Target: peptidase inhibitor family I36, from Streptomyces.

Target sequence: MTRRGKQGAKSWPRHRRNPRFTATKATPGLQLSCRYGYLCMDVRGTVFNYYTCGLWTVSNWWGTGPWINNQTKGTVARFYRQSGNELWRSTAYSSGTADWAPVYSLRPC

Starting nanobody, numbered sequentially like the target: DVQLVESGGGLVQPGGSLRLSCAASESILDRAMMAWYRQGPGEQRELVAVIAPNGVMLYADSVKGRFTISRDNAKNMVYLLMSNLRPEDTAVYYCNRDYDSPWGQGTQVTVSS

A model of the two together, with the target as the first chain:
Amino acid sequence: MTRRGKQGAKSWPRHRRNPRFTATKATPGLQLSCRYGYLCMDVRGTVFNYYTCGLWTVSNWWGTGPWINNQTKGTVARFYRQSGNELWRSTAYSSGTADWAPVYSLRPC
Amino acid sequence: DVQLVESGGGLVQPGGSLRLSCAASESILDRAMMAWYRQGPGEQRELVAVIAPNGVMLYADSVKGRFTISRDNAKNMVYLLMSNLRPEDTAVYYCNRDYDSPWGQGTQVTVSS
């Protein structure tokens, strides 16, 4: 593999084949789409797409919206209430709708 | 092309506070997902906080309860209010639009006793 230049300010454009996290605007009237390997949630028109693990705290999440767990088969996403107790979970592959108001944190895989 | 300029970093003692600012060159922040990332020494850049146009927000667990992302659309500014800072928060902080805008130079935050 040829060495890339170590020149400071100049860099090649970032290629994002499987970005670990994106937040995108939902298209009204279109069904939620979720790439393989991702956990996807539509919260009042913002679609959060996770291709990573970890615990994430959410704020100002409310309204009912669709979700898709398209992570690797058998992978469990967990959703927690303010107390930290688990509210519900999803095992890939699955999808549904959720009321986001009681959700204060979540853990893909 | 939106240009984003980070500022507000500095040296602070543990437990201290800083407010980072992200200035946009265009008035399009009200339609964009805005995010703060950080990169510590020898580490990969990691997501810290997100704010969407409709006000939904998301935080990494490591900063919950200590950091607050906010937006002032009239001034084309995004902020990260950091409180109760810890040495492990030491990093260069970057803002980004829709996670795919060009990275700026960032602003250094150093938390040391």
């Amino acid at each position: 593999m040829t060495r890339r230049g170590k020149q400071g300010a100049k860099s090649w454009p970032r290629h994002r084949r499987n970005p670990r996290f994106t937040a995108t605007k939902a298209t009204p009237g279109l069904q939620l789409s979720c790439r393989y390997g991702y956990l996807c949630m539509d919260v009042r028109g913002t679609v959060f797409n996770y291709y990573t693990c970890g615990l994430w705290t959410v704020s100002n999440w409310w309204g009912t919206g669709p979700w898709i767990n398209n992570q690797t088969k058998g992978t469990v996403a967990r959703f927690y209430r303010q107390s930290g107790n688990e509210l519900w979970r999803s095992t890939a592959y699955s999808s549904g709708t959720a009321d986001w108001a009681p959700v204060y944190s979540l853990r893909p895989c | 092309d939106v240009q984003l300029v980070e500022s507000g970093g500095g040296l602070v003692q543990p437990g201290g506070s800083l407010r980072l600012s992200c200035a946009a060159s265009e008035s399009i922040l009200d339609r964009a997902m805005m995010a703060w990332y950080r990169q510590g020494p020898g580490e990969q850049r990691e997501l810290v906080a997100v704010i969407a146009p409709n006000g939904v927000m998301l935080y990494a667990d490591s900063v919950k309860g200590r950091f607050t992302i906010s937006r002032d659309n009239a001034k084309n500014m995004v902020y990260l209010l950091m409180s109760n800072l810890r040495p492990e928060d030491t990093a260069v902080y970057y803002c980004n639009r829709d996670y795919d805008s060009p990275w700026g130079q960032g602003t250094q935050v150093t938390v040391s006793s």

Every structure here, and every rise or fall in affinity, is a computational estimate rather than a measurement.

## Candidate 1

What do Asn54Asp and Val56Phe do in the nanobody's CDR2?

Prediction: Affinity decreases sharply, and no reliable pose emerges. In the parent sequence, Asn54 hydrogen-bonds to target Val43, Arg44 and Thr46, while Val56 rests against target Thr46, Phe48 and Trp61. Aspartate lacks the amide donor, and phenylalanine may be too bulky.

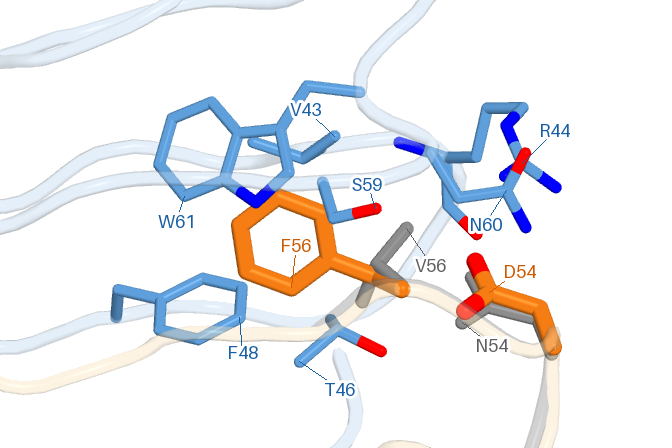
Val56Phe and Asn54Asp overlaid on the parent pose near target Arg44, Thr46 and Phe48, with old side chains gray, new ones orange and target residues blue. Throughout, dashed lines are the polar contacts of just the one model drawn; the text goes by what most predictions agree on, which may be fewer bonds.

## Candidate 2

What about Met33Phe in CDR1 with Asn54Gly?

Prediction: Affinity decreases greatly, leaving the binding mode uncertain. Flexible Met33 lies against target Ala23, Thr24 and Thr46, where a rigid ring may fit differently. Glycine removes the side-chain hydrogen bonds of Asn54.

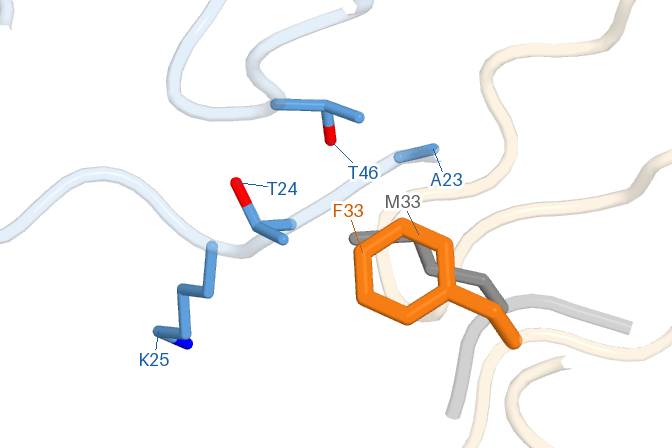
Met33Phe beside target Ala23, Thr24 and Thr46.

## Candidate 3

How does Gly55Ile fare with Tyr99Ser and Asp100His in CDR3?

Prediction: Affinity decreases, with no dependable complex. The Gly55 backbone bonds to target Asn60, perhaps in a conformation that branched isoleucine resists. Serine removes the ring touching target Thr22; Asp100 has no stable contact to lose.

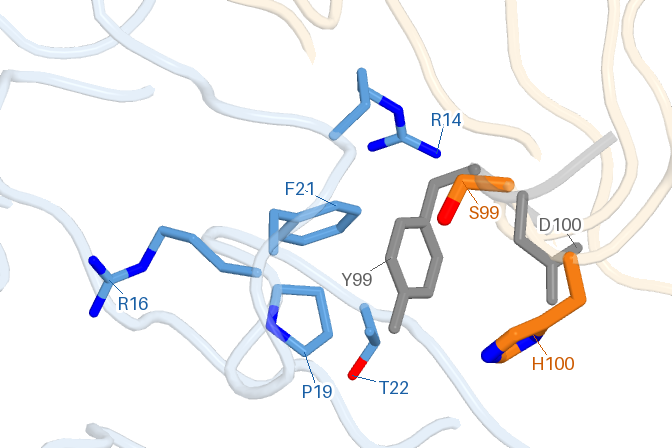
Tyr99Ser and Asp100His near target Pro19, Phe21 and Thr22.

## Candidate 4

What follows from Val50Leu and Gly55Lys in CDR2?

Prediction: Affinity decreases, and the placement is unclear. Val50 touches target Phe21, which longer leucine might crowd. Lysine, like isoleucine, may restrict the backbone at position 55.

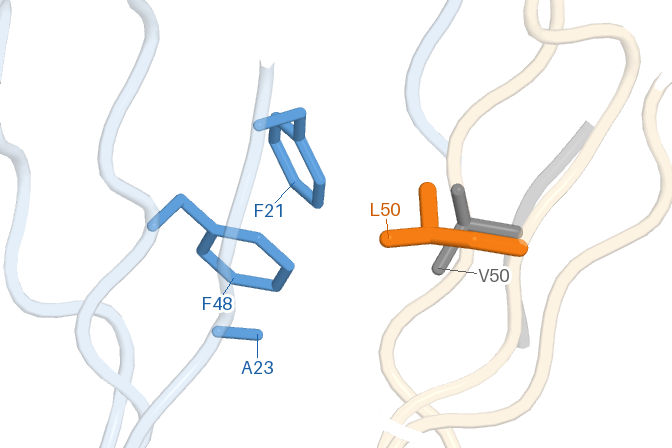
Val50Leu beside target Phe21, Ala23 and Phe48.

## Candidate 5

What happens with Asn54Ser and Met57Ile?

Prediction: The pair decreases affinity and gives no convincing pose. Serine shortens the polar side chain facing target Thr46. Met57 lies against target Ser59 and makes backbone hydrogen bonds to Ser59 and Trp61. Isoleucine could keep those bonds, so the cause is unclear.

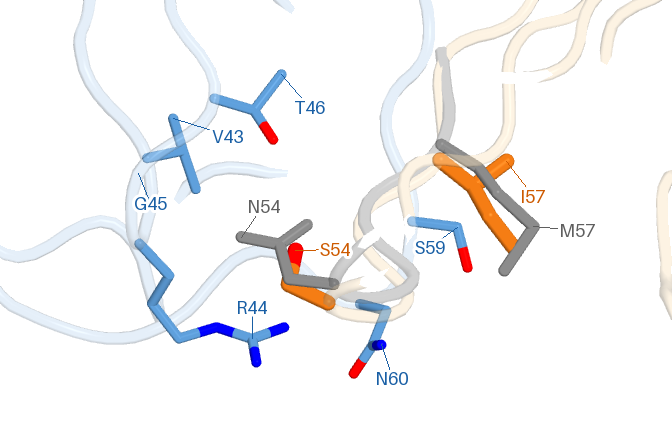
Met57Ile and Asn54Ser near target Arg44, Thr46 and Ser59.

## Candidate 6

How do Ala52Asn, Tyr59His and Tyr99Glu affect binding?

Prediction: Affinity decreases, without a settled pose. Small Ala52 sits against target Thr46, possibly leaving little room for asparagine. Tyr59 bonds to target Thr57 through its backbone, which histidine shares, while glutamate replaces the ring beside target Thr22 with a charge.

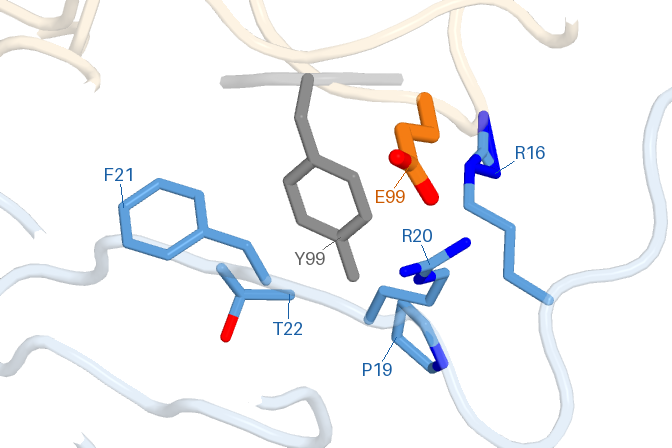
Tyr99Glu overlaid on the parent pose near target Arg20, Phe21 and Thr22.

## Candidate 7

What is the effect of Met57Ile, Leu58Ala and Asp100Glu?

Prediction: A decrease in affinity follows, with the pose unresolved. Leu58 nestles among target Phe48, Tyr50 and Trp56. Alanine probably covers too little of this aromatic patch, though its effect is not isolated.

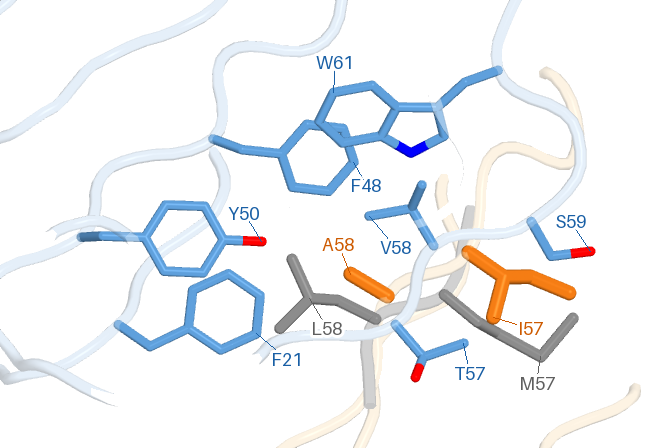
Leu58Ala and Met57Ile near target Phe48, Tyr50 and Ser59.

## Candidate 8

And Gly55Asp with Met57Ala and Tyr59Phe?

Prediction: Affinity decreases, and no trustworthy complex forms. All three positions make backbone hydrogen bonds along the target's Thr57 to Trp61 stretch. Losing glycine's flexibility, or methionine's contact with target Ser59, could unsettle that pairing.

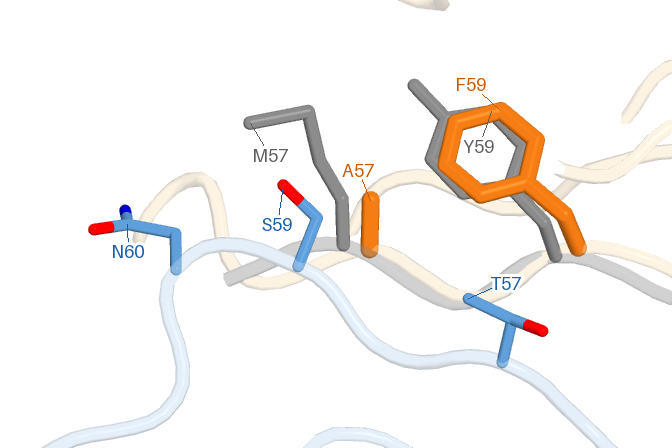
Met57Ala and Tyr59Phe beside target Thr57, Ser59 and Asn60.

## Candidate 9

What comes of Met33Leu, Val56Ile and Asp100Glu?

Prediction: Affinity decreases steeply, with no clear docking arrangement. These mutations preserve chemical character, so shape may matter: leucine adds a branch near target Ala23, and isoleucine adds bulk near target Phe48 and Trp61.

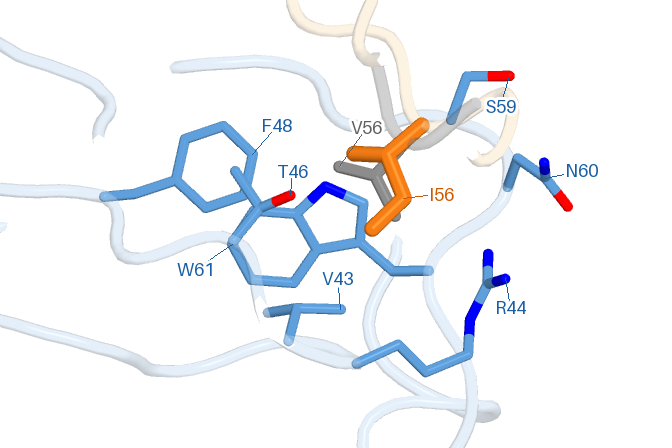
Val56Ile beside target Thr46, Phe48 and Trp61.

## Candidate 10

How does the nanobody respond to Leu58Arg, Tyr59Leu and Tyr99Asn?

Prediction: There is a large decrease in affinity and no reliable pose. Arginine brings charge to the target's aromatic patch, where burying it is probably costly. Two tyrosine rings disappear too, so the blame cannot be assigned.

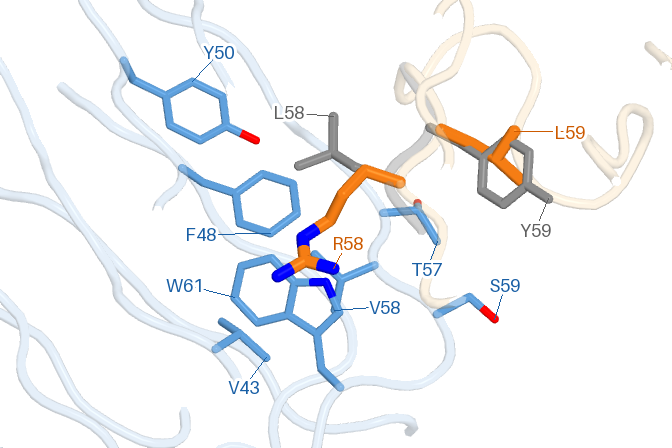
Leu58Arg and Tyr59Leu overlaid on the parent pose near target Phe48, Tyr50 and Thr57.

## Candidate 11

What do Met57Ile, Leu58Val and Tyr99Asp do together?

Prediction: Affinity decreases, and the complex is poorly defined. Two neighboring side chains become branched close to the backbone, beside target Ser59 and Phe48, and aspartate replaces the ring at target Thr22. The contacts do not single out a cause.

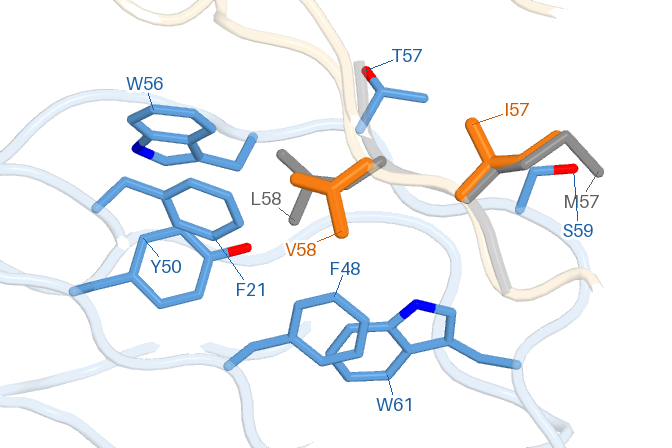
Leu58Val and Met57Ile near target Phe48, Trp56 and Ser59.

## Candidate 12

What do Val56Pro, Leu58Val and Tyr99Gly do together?

Prediction: Affinity increases, and this candidate becomes the parent sequence. The nanobody shifts. Pro56 meets target Val43, Arg44 and Phe48, giving up Thr46 and Trp61. Val58 keeps target Phe48 and trades Tyr50 and Trp56 for Phe21 and Trp61. Gly99 has no stable contact, and framework Ala60 leaves target Trp56.

Proline may stiffen CDR2 in a useful shape. Leu58Val also appears in candidate 11, so its value seems to depend on the accompanying mutations.

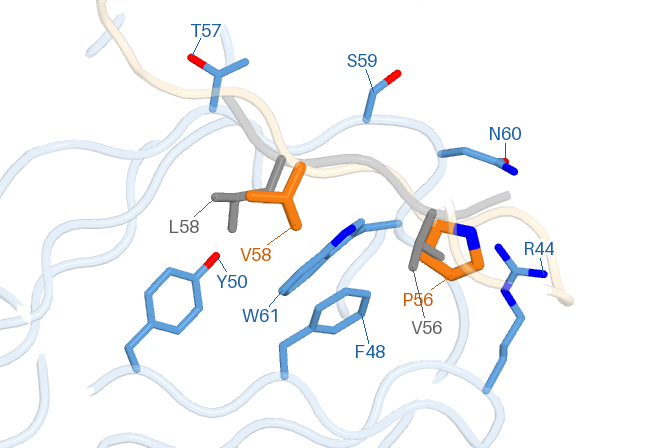
Leu58Val and Val56Pro near target Arg44, Phe48 and Trp61.

## Candidate 13

What happens on adding Ala32Val, Met33Trp and Asn54Ser?

Prediction: Affinity increases greatly, and all three mutations carry forward. Met33 touches only target Ala23 in the parent sequence, whereas Trp33 spans Phe21, Thr22 and Ala23 and hydrogen-bonds to the Ala23 backbone. Its broad ring and NH donor plausibly drive the gain, although they are not tested alone.

Ser54 loses asparagine's bond to the target Arg44 backbone but retains another bond to Arg44 and one to Thr46. Val32 makes no lasting contact.

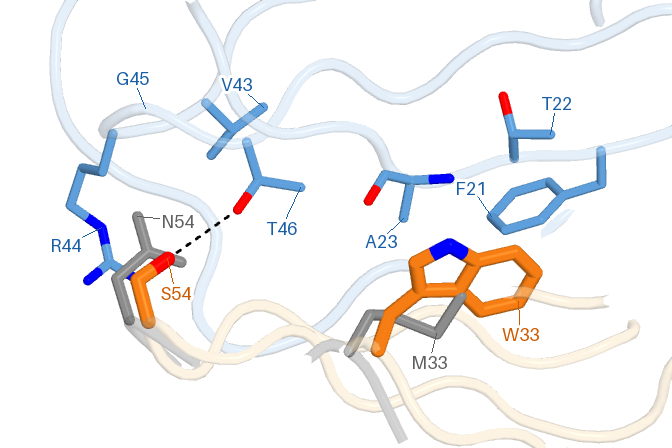
Asn54Ser and Met33Trp near target Phe21, Ala23, Arg44 and Thr46.

## Candidate 14

How do Trp33Glu, Ala52Ser and Val58Lys fare?

Prediction: Affinity decreases sharply, and the pose becomes uncertain. Glutamate lacks tryptophan's ring and donor, and serine adds polarity against target Thr46. Lysine puts charge where Val58 meets target Phe21, Phe48, Trp56 and Trp61, a likely mismatch.

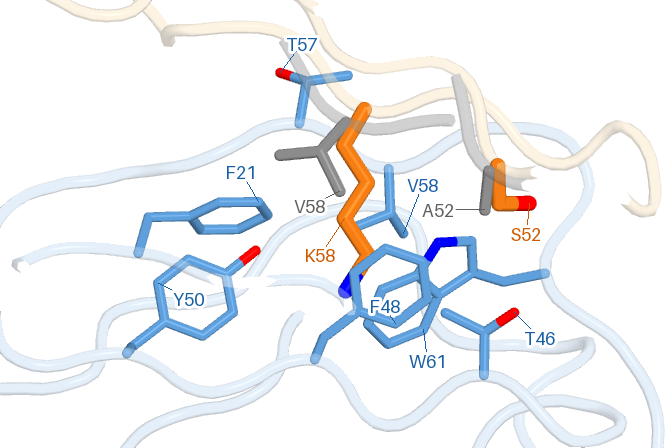
Val58Lys and Ala52Ser overlaid on the parent pose near target Thr46, Phe48 and Trp61.

## Candidate 15

What is the effect of Asp30Gly in CDR1 and Pro53Glu in CDR2?

Prediction: The pair increases affinity and gives the new parent sequence. Pro53 only grazes target Thr46, but Glu53 forms a salt bridge with target Lys25, a likely source of the gain. Gly30 brushes Lys25, where Asp30 has no stable contact. Binder Val32 now reaches target Ala23 and Thr24, while binder Val58 loses target Phe21.

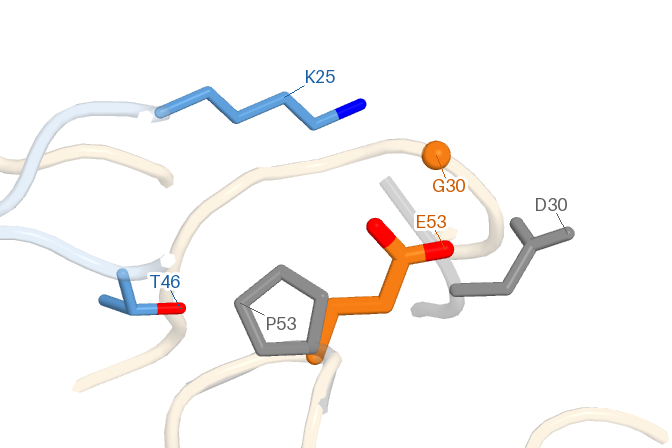
Pro53Glu and Asp30Gly near target Lys25 and Thr46.

## Candidate 16

What follows from Val58Leu, Tyr59Lys and Gly99Ala?

Prediction: Affinity decreases, so the parent sequence stays. Leu58 gains target Phe21 but loses Trp61, and binder Met57 loses its packing against target Ser59. Lys59 keeps the backbone bond to target Thr57 and adds packing there, while binder Asp61 gains a hydrogen bond to Thr57. Ala99 makes no steady contact. With both gains and losses, the contacts do not clearly explain the decrease.

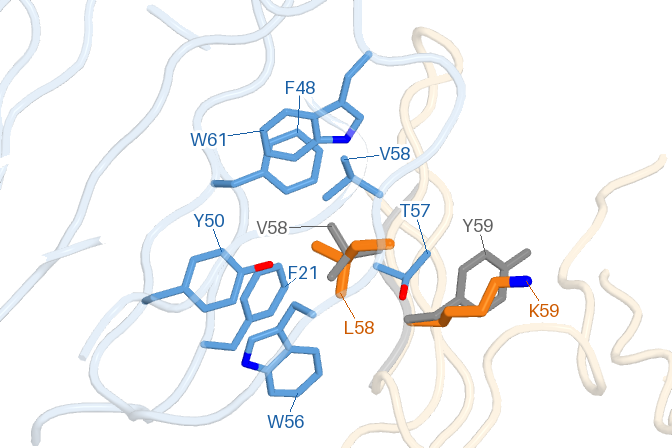
Val58Leu and Tyr59Lys near target Phe21, Thr57 and Trp61.

## Candidate 17

What about Trp33Phe, Met57Ile and Val58Ala?

Prediction: Affinity decreases greatly, and the mutations are dropped. The pose shifts. Phe33 touches target Ala23 and Thr24 but loses Phe21, Thr22 and the backbone hydrogen bond. Ala58 reaches target Phe21 and Phe48 but loses Trp56 and Trp61. Ile57 keeps methionine's contacts, so the smaller side chains at 33 and 58 are the likelier causes. Binder Val32 and Leu47 also lose contacts, while Val50 and Asp61 gain some.

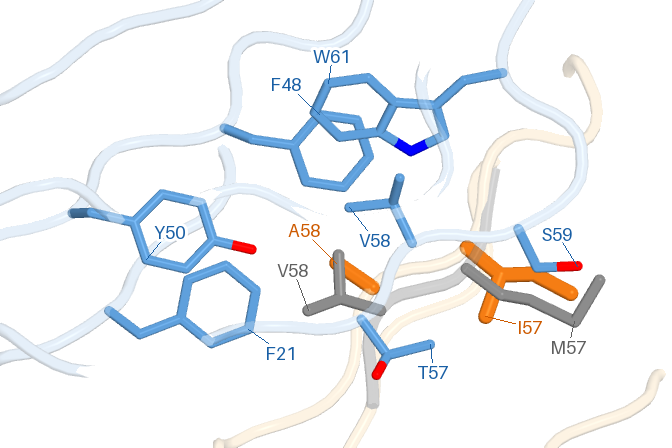
Val58Ala and Met57Ile near target Phe48, Ser59 and Trp61.

## What the target favors

Candidate 15 is the best overall, with predicted affinity far above the start. It carries Asp30Gly, Ala32Val, Met33Trp, Pro53Glu, Asn54Ser, Val56Pro, Leu58Val and Tyr99Gly.

Final sequence: DVQLVESGGGLVQPGGSLRLSCAASESILGRVWMAWYRQGPGEQRELVAVIAESGPMVYADSVKGRFTISRDNAKNMVYLLMSNLRPEDTAVYYCNRDGDSPWGQGTQVTVSS

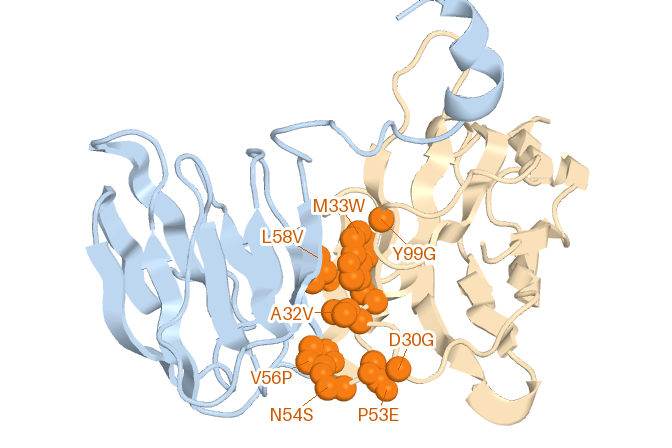
The final complex, with the target pale blue, the nanobody pale orange and mutated side chains as orange spheres.

The predictions favor an interface carried by CDR2 and CDR1, with help from the framework. Binder residues 57, 59 and 61 pair their backbones with target Ser59, Thr57 and Leu55. Compact nonpolar Pro56 and Val58, together with Leu47 and Val50, cover the target's aromatic Phe21, Phe48, Trp56 and Trp61. Position 33 favors tryptophan, a large ring with a donor for the target Ala23 backbone, with Val32 packing alongside. An acid at 53 complements target Lys25, while small Ala52 and polar Ser54 suit target Thr46.

The predictions disfavor candidates that put charge or alanine at 58, add bulk at 52 or 56, or replace Trp33, Gly55 or Met57. Because every candidate combines mutations, these single-position preferences remain inferences.